# Nanobody substitutions against a YlxR domain-containing protein

Target, a YlxR domain-containing protein: MIDCNPTIVRFCVACRQLINRCRLLRVTRDYEYGIVIEKGVGRSAYICSHHVCIIEAYHKKRLQRALHCQVADTTYAALEQRLQCNGCRR

Starting nanobody, numbered sequentially along the chain: QVQLQESGGGLVQPGGSLRLSCAASGLTSDDYALGWFRQAPGKEREFVAMILWINGQADYADSVKGRFTISRDNGKNTVYLQMDSLKPEDTAVYYCAAASLDSGDLDLPSEYDSWGQGTQVTVSS

Predicted starting complex, target first:
Amino acid sequence: MIDCNPTIVRFCVACRQLINRCRLLRVTRDYEYGIVIEKGVGRSAYICSHHVCIIEAYHKKRLQRALHCQVADTTYAALEQRLQCNGCRR
Amino acid sequence: QVQLQESGGGLVQPGGSLRLSCAASGLTSDDYALGWFRQAPGKEREFVAMILWINGQADYADSVKGRFTISRDNGKNTVYLQMDSLKPEDTAVYYCAAASLDSGDLDLPSEYDSWGQGTQVTVSS
Repeated sequence: MIDCNPTIVRFCVACRQLINRCRLLRVTRDYEYGIVIEKGVGRSAYICSHHVCIIEAYHKKRLQRALHCQVADTTYAALEQRLQCNGCRR
Repeated sequence: QVQLQESGGGLVQPGGSLRLSCAASGLTSDDYALGWFRQAPGKEREFVAMILWINGQADYADSVKGRFTISRDNGKNTVYLQMDSLKPEDTAVYYCAAASLDSGDLDLPSEYDSWGQGTQVTVSS
């Protein structure tokens, strides 16, 4: 299975454009585990793997709107941490 | 309360072309995606194409890429689906749909809150 299919696009809630799925982080409101990143089952929102988009989403509460729930600051911090771990260690 | 009206369906021979139109009313902002879905007899409704109202970016189902083109005319609040190189398997009722932009899975019918009544496309000799 190819993790980075260049033909798959999704809507980035921060920059509000269709972006290749490979350049996006998925945030999901999982019934059992709450807000999770790149895993889980449920309503999802996508943000570019880019500091500018994460900061924009934080200031504008884009994930809260998309997921219809509160989203803790720690979720946004975890998204930033994922930028540092680009396909490497956790 | 977005209202959608499709037109342009009909009977066409394989290899032919049709252009579907969807007139939209009640768009209160640019924060919409408009899409085309289709449903063949006995099958579930499937994604065909979508366009972001604000910037015109589009996405297509793999089965129609290179043959179908979605476009918009913001001045007329209308979305078009140009269908070329039509095949018998494209036969279906085609629906126009609209979704408010607050999620990223815009190829899922469940994400669309407004639907037209459909227009029949039949590809047959």

All structures and binding effects here were computed, not measured.

## Round 1: D31G+G104Y

The binder's D31 in CDR1 formed a salt bridge with target R16, while G104 in CDR3 grazed target R10, F11, S44 and Y46. The predicted effect on target engagement was a large drop from the starting design. No reliable pose emerged, possibly because the salt bridge was gone, tyrosine did not fit, or both.

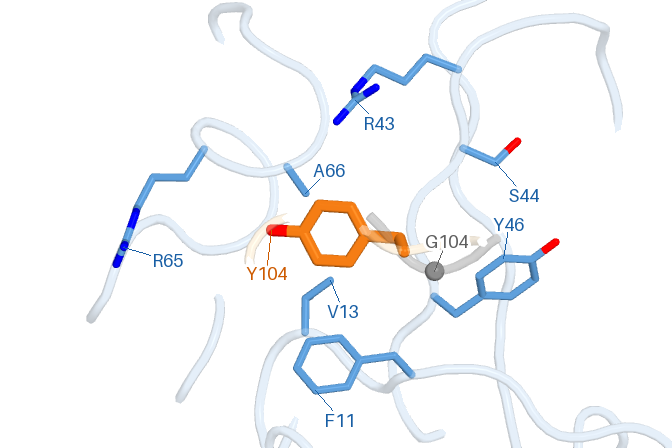
G104Y near target F11, S44 and Y46, with the old side chain gray, the new one orange and target residues blue. These views use one predicted model apiece and draw its polar contacts as dashes; the discussion ignores those that don't recur across predictions.

## Round 2: D105E+L106F

In CDR3, D105 paired with target R10 and hydrogen-bonded to target Y46, and L106 rested on target F11. Swapping in the pair gave a stronger predicted binder, which became the current lead. E105 lay against target S44, and F106 stayed on F11. Both binder residues 105 and 107 lost their R10 salt bridges, so the contacts did not readily explain the gain.

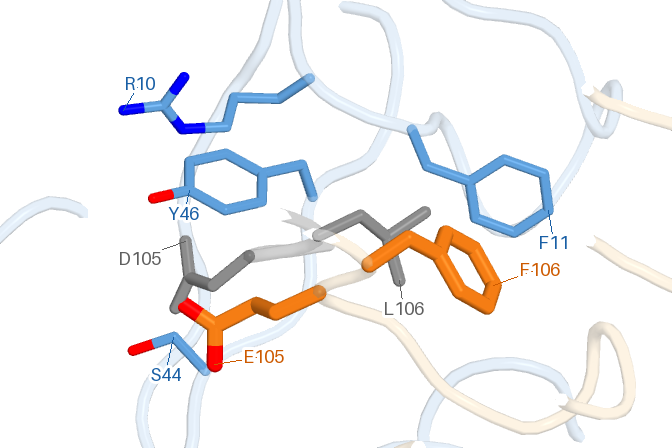
D105E+L106F with target R10, F11, S44 and Y46.

## Round 3: S103L+F106I

Binder S103 only brushed target F11, against which F106 packed. With these substitutions, predicted recognition improved, and both were carried forward. L103 now covered F11, I106 and binder M50 met target L18, and E105 bridged to target R10. Burying more hydrophobic surface plausibly helped, though neither substitution was tested alone.

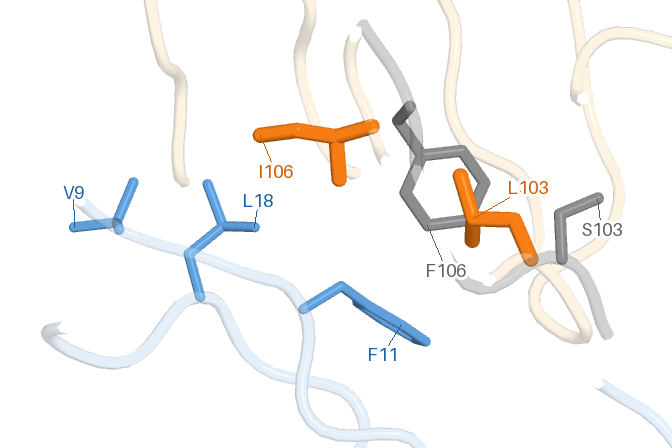
S103L+F106I with target V9, F11 and L18.

## Round 4: D102E+L103V

In CDR3, D102 lay against target R65 and L103 against target F11. Basically, the pair pushed predicted binding far below the current lead. E102 gained a salt bridge with R65, but the shorter V103 only skimmed target F11, V13 and A66. The new charge pair apparently could not make up for the lost packing.

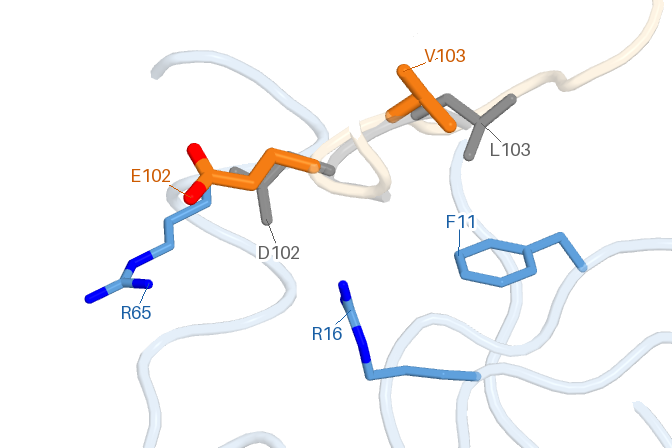
D102E+L103V with target F11, R16 and R65.

## Round 5: D31A+L52F

Binder D31 paired with target R16, and L52 in CDR2 nestled against target F11, Q17 and L18. The variant's predicted affinity was much lower than the current lead's, and its pose was uncertain. Removing D31 had now twice accompanied this result, suggesting its charge mattered, although phenylalanine might also have crowded position 52.

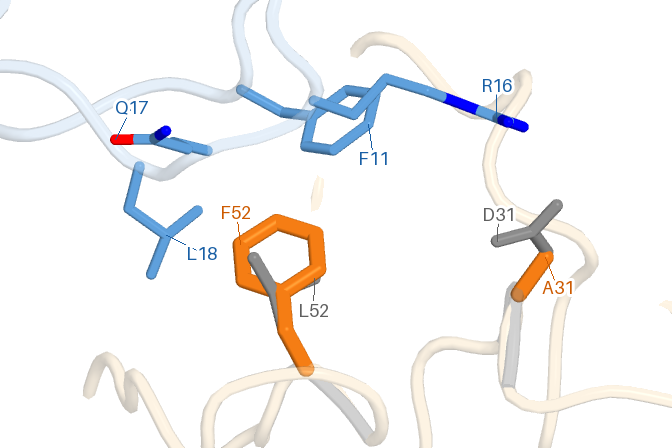
D31A+L52F laid onto the earlier design's pose, with target F11, R16, Q17 and L18.

## Round 6: D59F+L103D

D59 in CDR2 contacted target V9, and L103 covered target F11. When the pair was introduced, modelled binding weakened sharply, with no dependable pose. Aspartate would be a poor partner for F11's nonpolar ring, but the bulk of F59 could also have contributed.

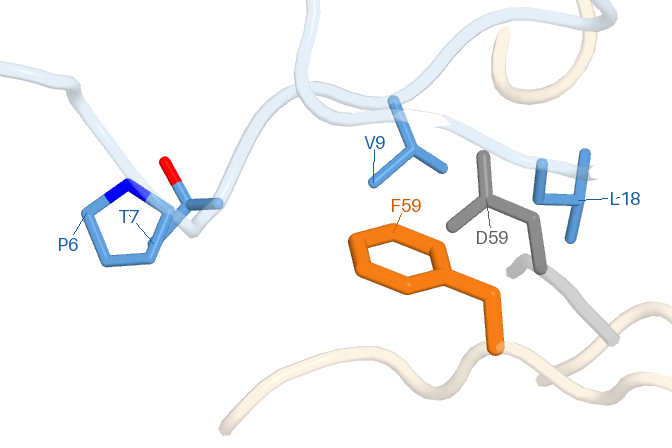
D59F near target T7, V9 and L18.

## Round 7: W53L+I106F

W53 in CDR2 had no stable target contact, while I106 touched target L18. Predicted target engagement improved, making this the current lead. L53 also made no lasting contact, but F106 spanned target V9, R10 and L18. With L103 occupying F11, the ring seemed to have found a broader surface than in round 2. An indirect contribution from W53L remained possible.

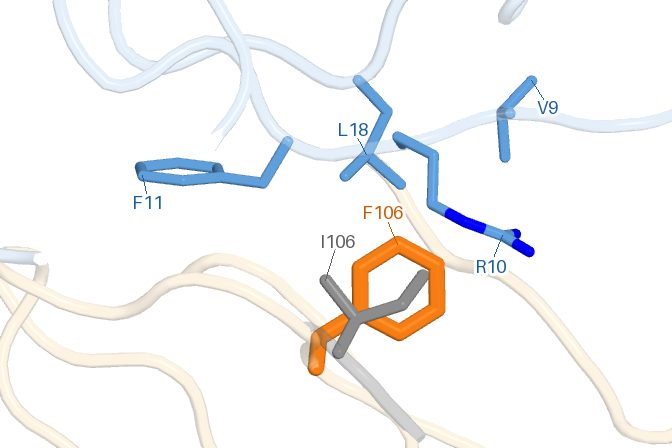
I106F with target V9, R10, F11 and L18.

## Round 8: D102N+E111R

Binder D102 sat against target R65, and E111 in CDR3 formed a salt bridge with target R43. Swapping in both left a far weaker predicted binder. N102 made only glancing contacts, R111 put a positive charge beside R43, and E105 lost its bridge to target R10. Making the loop more positive probably suited this arginine-rich face badly.

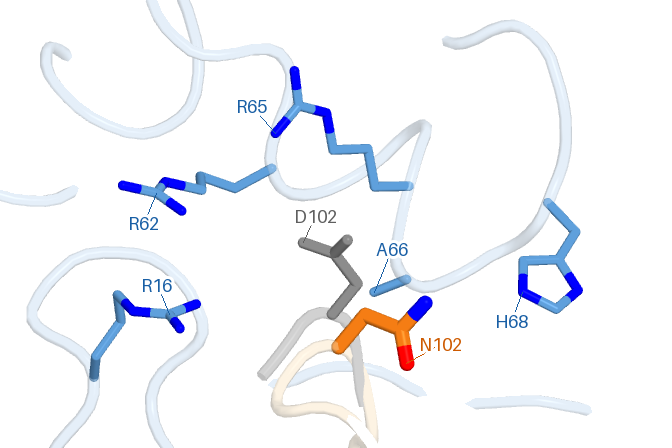
D102N near target R65, A66 and H68.

## Round 9: L34M+L103S

L34 in CDR1 had no persistent target contact, whereas L103 packed against target F11. With these substitutions, predicted recognition deteriorated greatly. M34 remained away from the interface, and S103 hardly reached F11. Binder F106 shifted from target V9 and R10 to F11, D107 replaced E105 as R10's partner, and G104 gained a backbone hydrogen bond to F11. Losing the leucine likely let CDR3 settle less favorably.

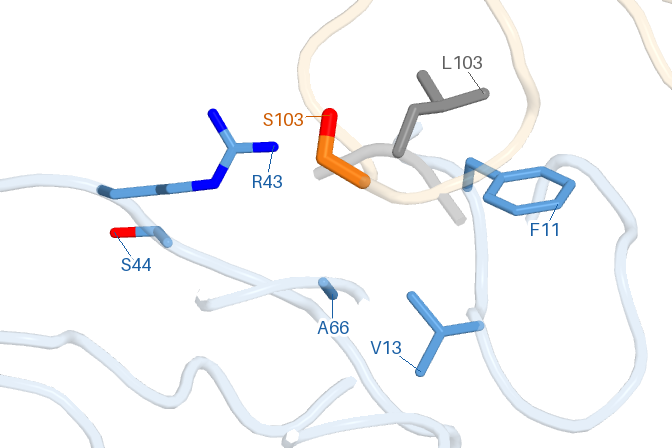
L103S near target F11, V13 and R43.

## Round 10: N55D+L101K

N55 in CDR2 grazed target R16 and Q17, and L101 in CDR3 leaned on target F11 and R16. The pair drove predicted binding steeply downward, leaving no trustworthy pose. Lysine would replace a hydrophobic contact with a positive charge near R16, a plausible cause, though N55D's share was unknown.

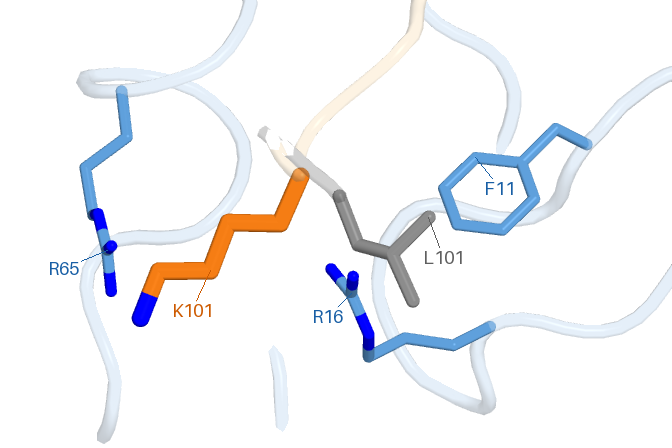
L101K near target F11, R16 and R65.

## Round 11: L52I+L101I

Binder L52 touched target F11, Q17 and L18, while L101 touched F11 and R16. The variant's computed affinity was lower than the current lead's. I101 kept both partners and binder N55 gained a hydrogen bond to the R16 backbone, but I52 lost Q17 and binder M50 lost L18. Isoleucine branches closer to the backbone than leucine, which may have spoiled the fit.

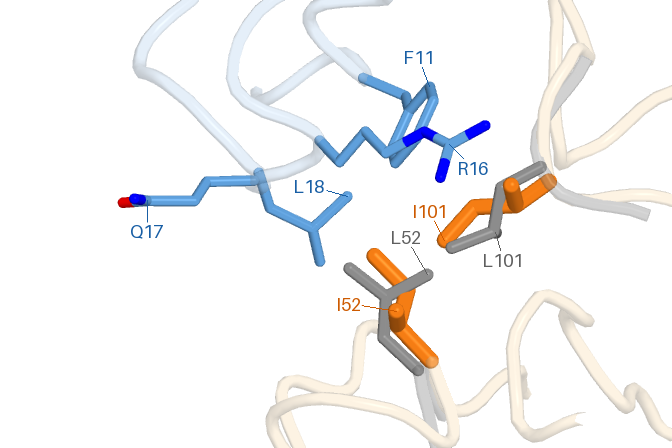
L52I+L101I with target F11, R16, Q17 and L18.

## Round 12: D59L+G104T

Binder D59 rested on target V9, and G104 lay lightly against target F11 and S44 through Y46. When both were replaced, predicted binding weakened greatly. L59 kept V9, while T104 hydrogen-bonded to the S44 backbone and touched target A45. However, binder M50, L52 and L103 lost target L18, Q17 and F11, respectively. A side chain at 104 may have wedged the surfaces apart.

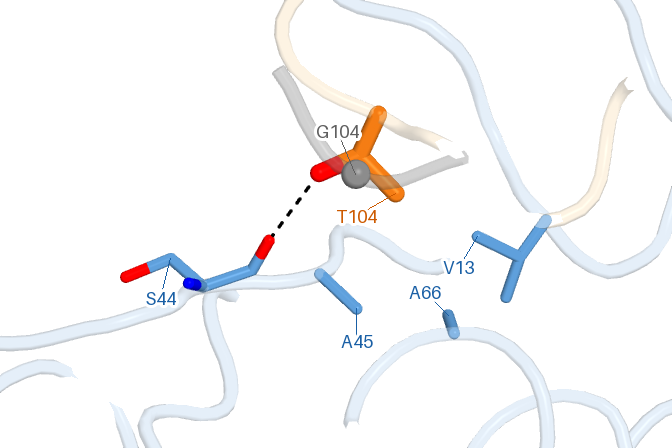
G104T near target V13, S44, A45 and A66.

## Round 13: L101A+L103S

Both binder leucines contacted target F11, and L101 also reached target R16. The modelled effect on engagement was a large reduction from the current lead. A101 offered only a backbone hydrogen bond to R16, and S103 scarcely met F11. As in round 9, binder F106 moved onto F11 and E105 lost target R10, suggesting that L103 helped organize the loop.

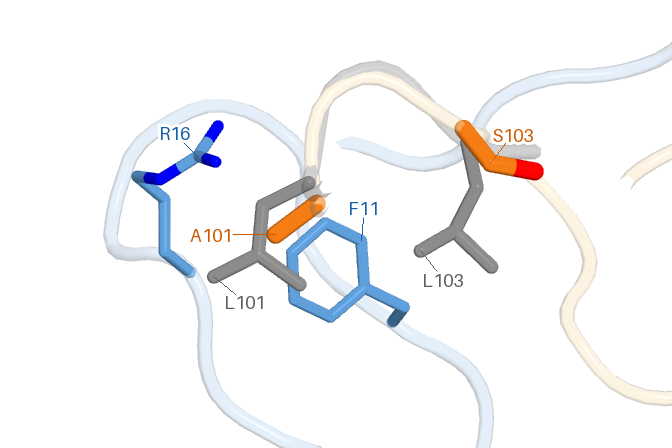
L101A+L103S with target F11 and R16.

## Round 14: L101I+D102W

Binder L101 packed against target F11 and R16, and D102 against target R65. Swapping in the pair produced a much weaker predicted binder. W102 spread across target R16, R62 and R65, and binder D107 bridged to target R10, but I101 lost R16 and L103 lost F11. Tryptophan may have displaced the loop while removing a useful negative charge.

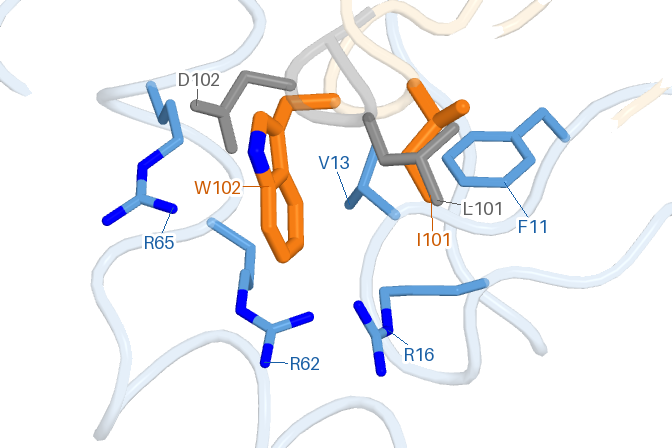
L101I+D102W with target F11, R16, R62 and R65.

## Round 15: I54W+L103V

I54 in CDR2 touched target R16, and L103 covered target F11. With both changed, predicted recognition continued essentially unaltered, and the current lead was kept. W54 lay across R16 and target Q17 and hydrogen-bonded to the R16 backbone. V103 only grazed F11, which binder F106 picked up, while E105 lost its polar bonds to target R10 and Y46. Gains around W54 may have offset those losses.

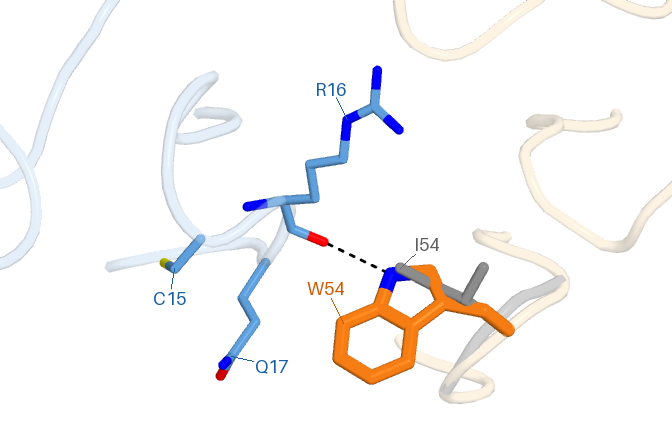
I54W with target C15, R16 and Q17.

## Round 16: A58D+L101A

A58 in CDR2 brushed target L18, while L101 contacted target F11 and R16. The pair pushed predicted binding downward. D58 stayed marginal, and A101 traded its packing for a backbone hydrogen bond to R16. Reduced coverage of F11 was the likelier cause, with the drop smaller than in round 13, where L103 also went.

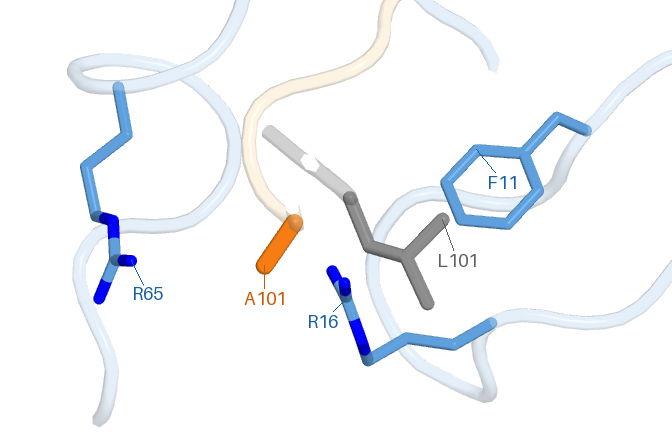
L101A near target F11, R16 and R65.

## The resulting design

The best design came from round 7. It carried W53L+S103L+D105E+L106F and was predicted to bind far better than the start.

Final sequence: QVQLQESGGGLVQPGGSLRLSCAASGLTSDDYALGWFRQAPGKEREFVAMILLINGQADYADSVKGRFTISRDNGKNTVYLQMDSLKPEDTAVYYCAAASLDLGEFDLPSEYDSWGQGTQVTVSS

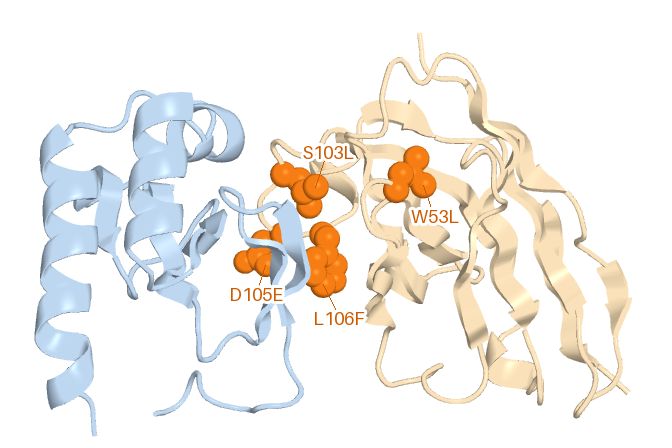
The whole final complex, with the target pale blue, the binder pale orange and side chains differing from the start as orange spheres.

## What this target wants

The predictions favored hydrophobic coverage of target F11 and L18. Leucines at binder positions 52, 101 and 103 surrounded F11, while M50, L52, Q57 and F106 covered L18. Q57 also hydrogen-bonded to the L18 backbone, and F106's ring extended to target V9 and R10.

Around that core, the models favored acidic binder residues facing target arginines: D31 with R16, E105 with R10, E111 with R43, and D102 beside R65. They also favored keeping glycine at 104 and aspartate at 59, although substitutions always came in pairs, so individual preferences remained inferences.

The predictions argued against positive charges near the arginines, small or polar residues in place of the leucines, and added bulk at 102 or 104. New polar bonds rarely compensated for lost packing on F11.